# Fitting a minibinder to a DUF3455 domain

How do you hold on to a surface built from small side chains, scattered greasy groups and exposed backbone? That is the problem posed by this site on a DUF3455 domain-containing protein from Actinomycetes. A partner has to shield the nonpolar patches from water while replacing the hydrogen bonds that water offered the polar ones.

Target sequence: MVDIKRKYRIGAAVAAAVLAGGLAGTPAQAAPAAPAAPSGGTVFGGTFTLPAGAPTPGDGFVVKSAYRVVAGVQEYACTDAGTWATASTPTAVLLKYGSLRAIYHYAGPRWRALDGSTLLGAVATRVPKDGTIPWLLLTTTVEKGKPGQELSNVTHISRVNTSGGVGPTGACTAGTTQKVPYGADYVFWAPTG

Starting minibinder, 63 residues: MLVYTYKMPEIEVKVEKKRRKENGRPVYYIKVEAKSGLSAEARVYRDDDGNTVIEILSQKFKR

The binder begins with its strands laid across target residues including V70, V93, L100 and Y104. Each mutant is made from the running best and compared with it. All structures here are computer models, and all effects on binding are predicted from them, not measured.

## 1. R63→Q

The binder is altered by R63→Q, and its predicted grip on the target tightens. At the binder's C-terminus, arginine only grazes target K179, whereas glutamine hydrogen-bonds to that residue's backbone in a shifted pose. Removing a positive charge beside a lysine may also help. The mutation is kept.

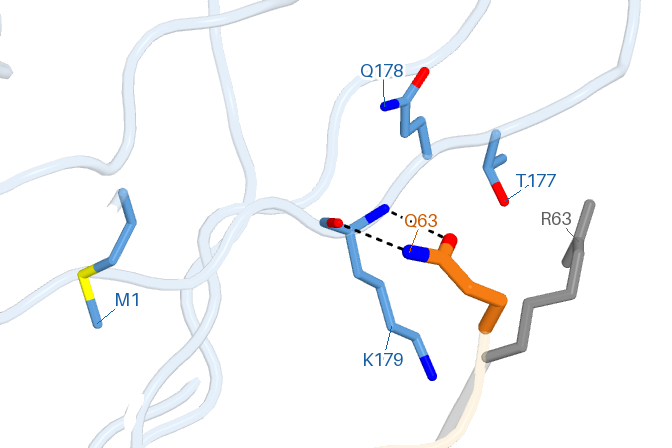
R63→Q beside target T177, Q178 and K179, with the old side chain gray, the new one orange and the target's residues blue. These views use one predicted model apiece and draw its polar contacts as dashes; the text goes by what most predictions agree on, which may be fewer bonds.

## 2. A40→V

Predicted binding for the A40→V mutant seems far weaker than for the running best. Both side chains, on binder strand 4, rest against target V70, but the mutant adopts a different pose. Valine's two extra methyl groups probably do not fit the original arrangement. Alanine stays.

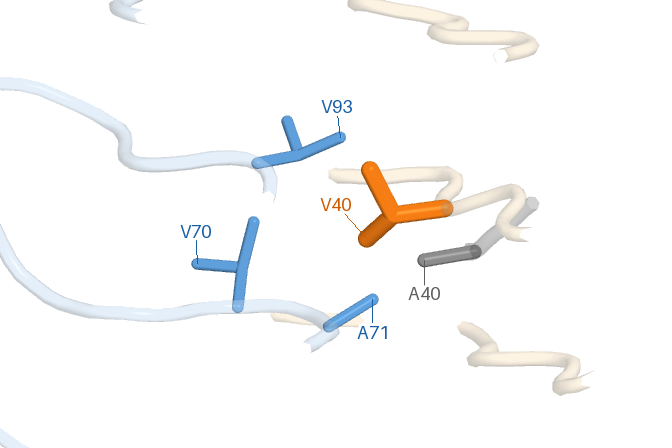
A40→V with target V70, A71 and V93.

## 3. I56→E

Consider I56→E: relative to the running best, computed affinity drops sharply. On strand 5, isoleucine covers target V70 and pairs its backbone with target R6. Glutamate loses that pairing and only brushes target I4 and V70, while binder V15, L38 and A40 also lose contacts. A charge seems poorly suited to this greasy patch, and the mutation is discarded.

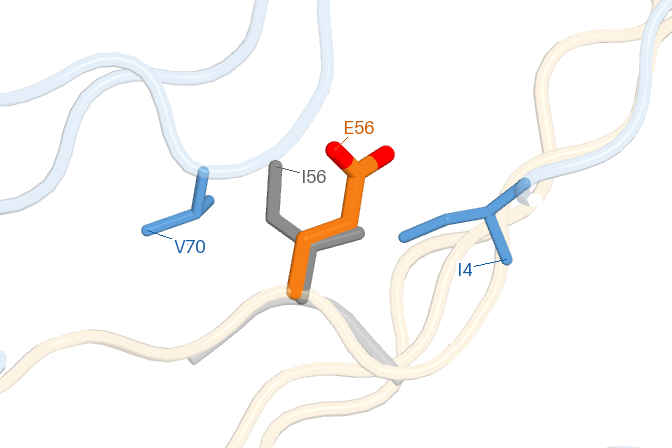
I56→E near target I4 and V70, with the old binder laid onto the new pose.

## 4. I54→P

Changing the binder by I54→P greatly loosens its modelled grip. This strand 5 isoleucine lies against target R68 and Y97 and shares a backbone hydrogen bond with target Y8. Proline makes no lasting contact. It lacks a backbone NH and distorts strands, which plausibly costs both pairing and packing. Isoleucine remains.

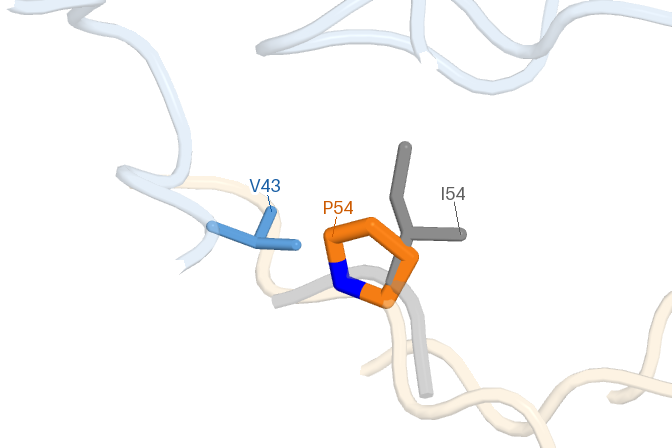
I54→P with target V43, the old binder superimposed on the new pose.

## 5. I30→Y + I56→Q

The I30→Y + I56→Q mutant is predicted to bind far more weakly than the running best. On strand 3, tyrosine keeps isoleucine's contact with target L100, hydrogen-bonds to its backbone and reaches target L95. Binder Q56 still meets target V70 but no longer pairs with target R6.

Meanwhile, binder Y6 loses its hydrogen bonds to the backbone of target L100 and A102. The new tyrosine may compete with it, though neither mutation can be blamed alone. Both are dropped.

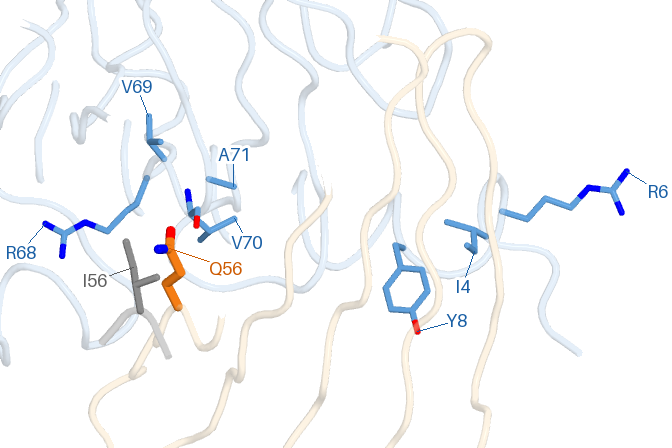
I56→Q among target residues including R6, R68, V70 and A71.

## 6. Y28→L

Take Y28→L, which lowers expected affinity relative to the running best. The tyrosine on strand 3 spans target V43, F44 and L100, while leucine scarcely reaches L100. The pose shifts and new contacts form, but binder Y6 and M8 give up some of theirs. The broad ring appears to bridge these target loops better, so it stays.

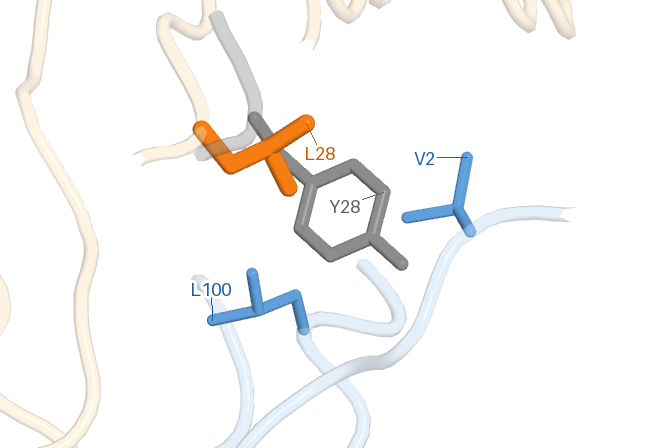
Y28→L near target V2 and L100, with the old binder laid onto the new pose.

## 7. Y4→F + T52→N

With Y4→F + T52→N, the binder's predicted hold tightens. On strand 1, phenylalanine sits against target L100 as tyrosine did, suggesting that the hydroxyl is dispensable. On strand 5, threonine's contact with target Y97 gives way to asparagine's with target G98. A few contacts disappear elsewhere, and nothing clearly explains the gain or assigns it to one mutation. Both carry forward.

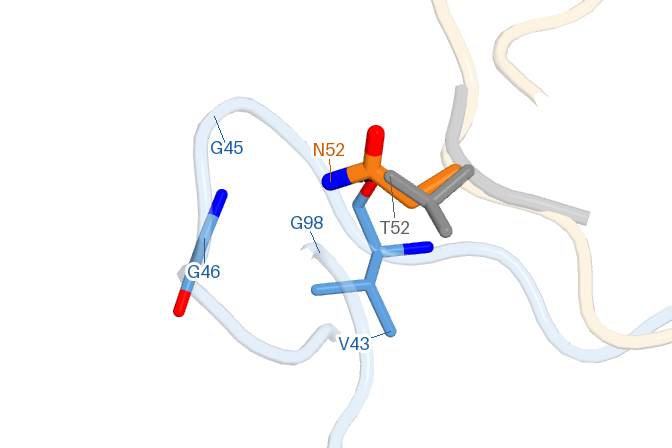
T52→N with target V43, G45, G46 and G98, the old binder overlaid on the new pose.

## 8. T5→L

Modelled binding strength for T5→L seems about level with the running best. Neither side chain at this strand 1 position touches the target steadily, probably because it points away from the interface. Contacts rearrange near the binder's C-terminus with little net effect. Threonine is retained.

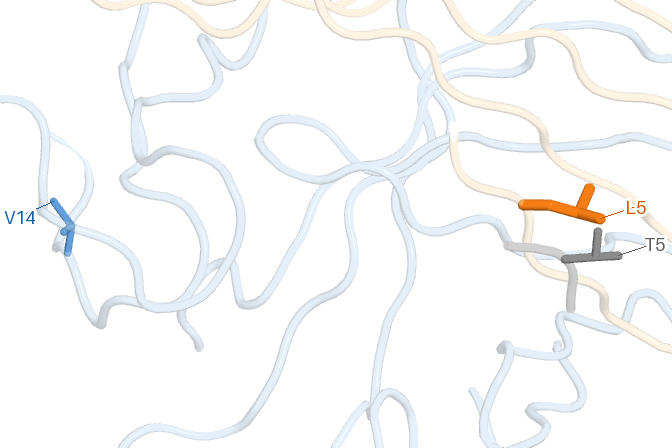
T5→L with target V14.

## 9. A34→R

Consider A34→R: predicted affinity falls below that of the running best. The alanine on strand 3 just skims target V93 and Y104. Arginine lies against target T91 and Y104 and hydrogen-bonds to the latter. These added contacts do not explain the decline, although partly burying a charge may cost more than they return. Alanine stays.

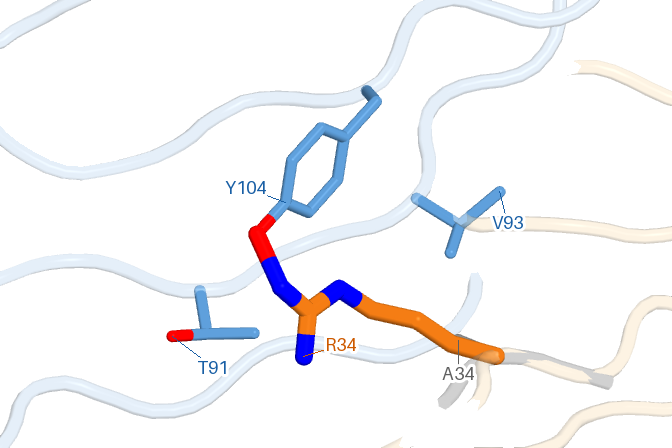
A34→R with target T91, V93 and Y104, the old binder laid onto the new pose.

## 10. V32→E + Q63→E

The binder is altered by V32→E + Q63→E, and its computed grip loosens drastically. Previously, V32 on strand 3 touched target V93, and terminal Q63 bonded to the backbone of target K179. The mutant cannot be placed reliably, so its contacts are unknown. A carboxylate in a nonpolar patch is a likely problem, but the two effects cannot be separated. Neither mutation is kept.

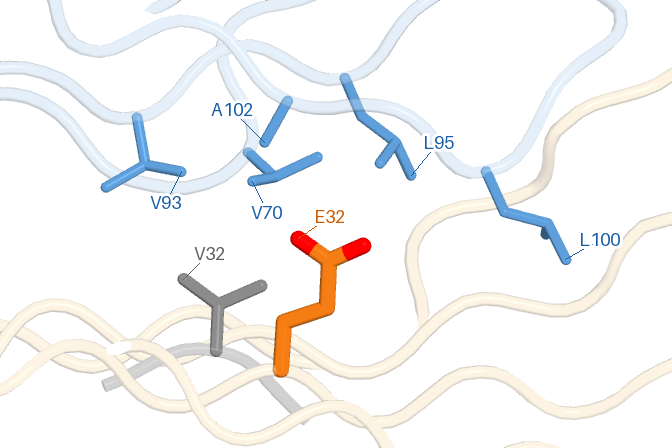
V32→E near target V70, V93 and L95, with the mutant laid onto the earlier design's pose.

## 11. K35→L

Predicted binding for K35→L looks much the same as for the running best. This binder loop position makes no persistent target contact as either lysine or leucine, so the added greasy surface apparently has nothing to cover. Lysine remains.

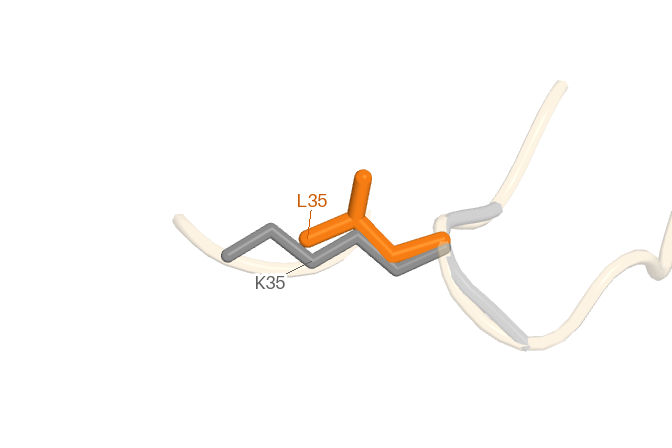
K35→L, with the old binder laid onto the new pose and no target residue close enough to draw.

## 12. E12→A + L38→K

Take E12→A + L38→K, for which expected affinity falls far below that of the running best. Binder E12, on strand 2, had no stable target contact, but L38 on strand 4 nestled among target A71, G72, V73, T91 and A92. No trustworthy pose emerges for the mutant. Charging that snug, largely nonpolar spot is the likelier cause, though it is not tested alone. Both mutations are dropped.

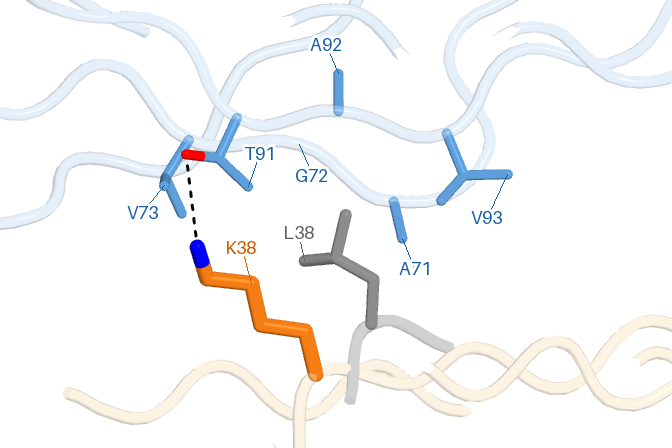
L38→K with target A71, G72, V73, T91, A92 and V93.

## 13. L38→I + I56→V

Introducing L38→I + I56→V loosens the binder's modelled hold. Isoleucine at 38 keeps target A71 and T91 but lets go of G72, V73 and A92. Valine at 56 still meets target V70, while binder F4 loses target L100. Both replacements are hydrophobic, which suggests that shape matters at one or both positions. The running best is unchanged.

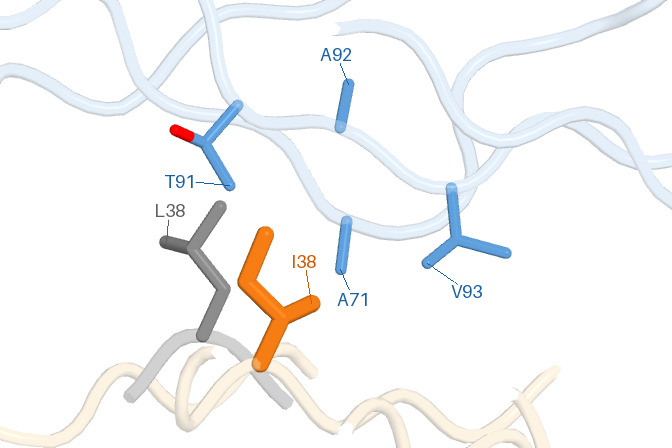
L38→I with target A71, T91, A92 and V93, the old binder overlaid on the new pose.

## 14. R46→E

Computed binding strength for R46→E seems higher than for the running best. On strand 4, arginine hardly reaches target F44 and G45, whereas glutamate settles against target F44 and G46. In the shifted pose, binder P26 also meets target F44, and binder G50 pairs its backbone with target T47. Glutamate forms no salt bridge with the target, so the benefit probably comes from a closer fit to this loop. The mutation is kept.

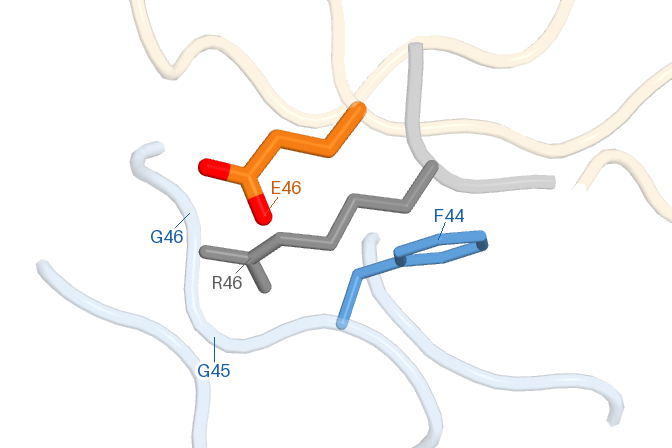
R46→E beside target F44, G45 and G46.

## 15. I11→L

Consider I11→L: relative to the running best, predicted affinity rises. Both isomers, on strand 2, touch target V93 and Y104, so the contacts alone do not explain the gain. Branching farther from the backbone may let leucine fit more comfortably. It is adopted.

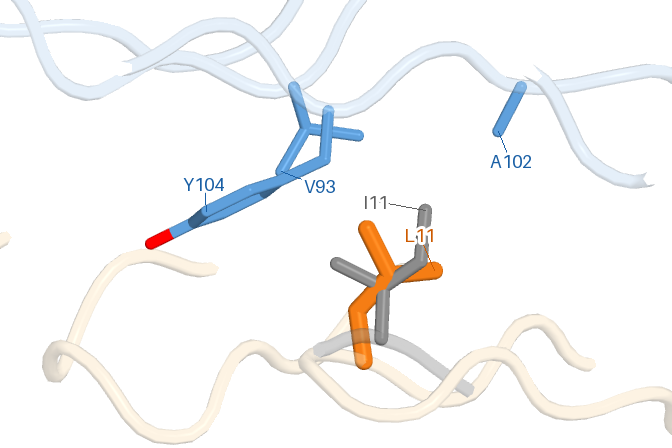
I11→L with target V93, A102 and Y104.

## What this target wants

The best design combines Y4→F + I11→L + R46→E + T52→N + R63→Q. It is predicted to bind far better than the starting design, and its interface is modelled with confidence.

Final sequence: MLVFTYKMPELEVKVEKKRRKENGRPVYYIKVEAKSGLSAEARVYEDDDGNNVIEILSQKFKQ

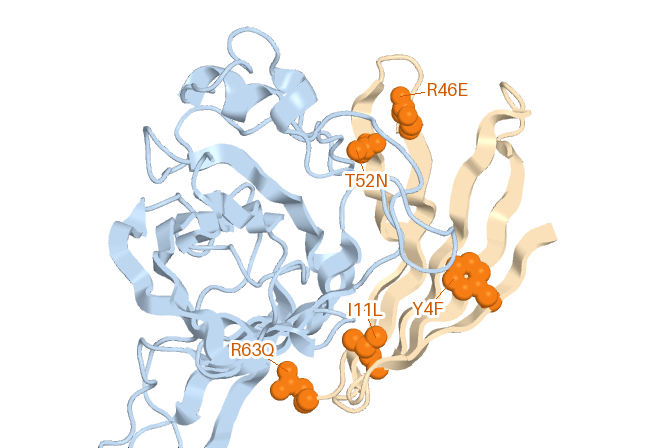
The final complex, with the target pale blue, the binder pale orange and the side chains that differ from the start as orange spheres.

The predictions favor a closely fitted hydrophobic face: binder L11 and V32 against target V93, binder L38 between target A71 and T91, and a small A40 alongside I56 over target V70. They also favor aromatic rings at binder positions 4, 6 and 28 around target L100, with Y6 hydrogen-bonding to the target's backbone.

At the rim, the models prefer polar residues that meet the target's backbone: binder E46 and N52 beside target G46, and binder Q63 at target K179. Binder E10 adds a salt bridge to target R112.

The predictions argue against charges within the hydrophobic face, extra bulk at binder position 40, proline at 54 and loss of the ring at 28. Leucine at binder positions 5 or 35, where it finds no target to cover, offers no expected gain.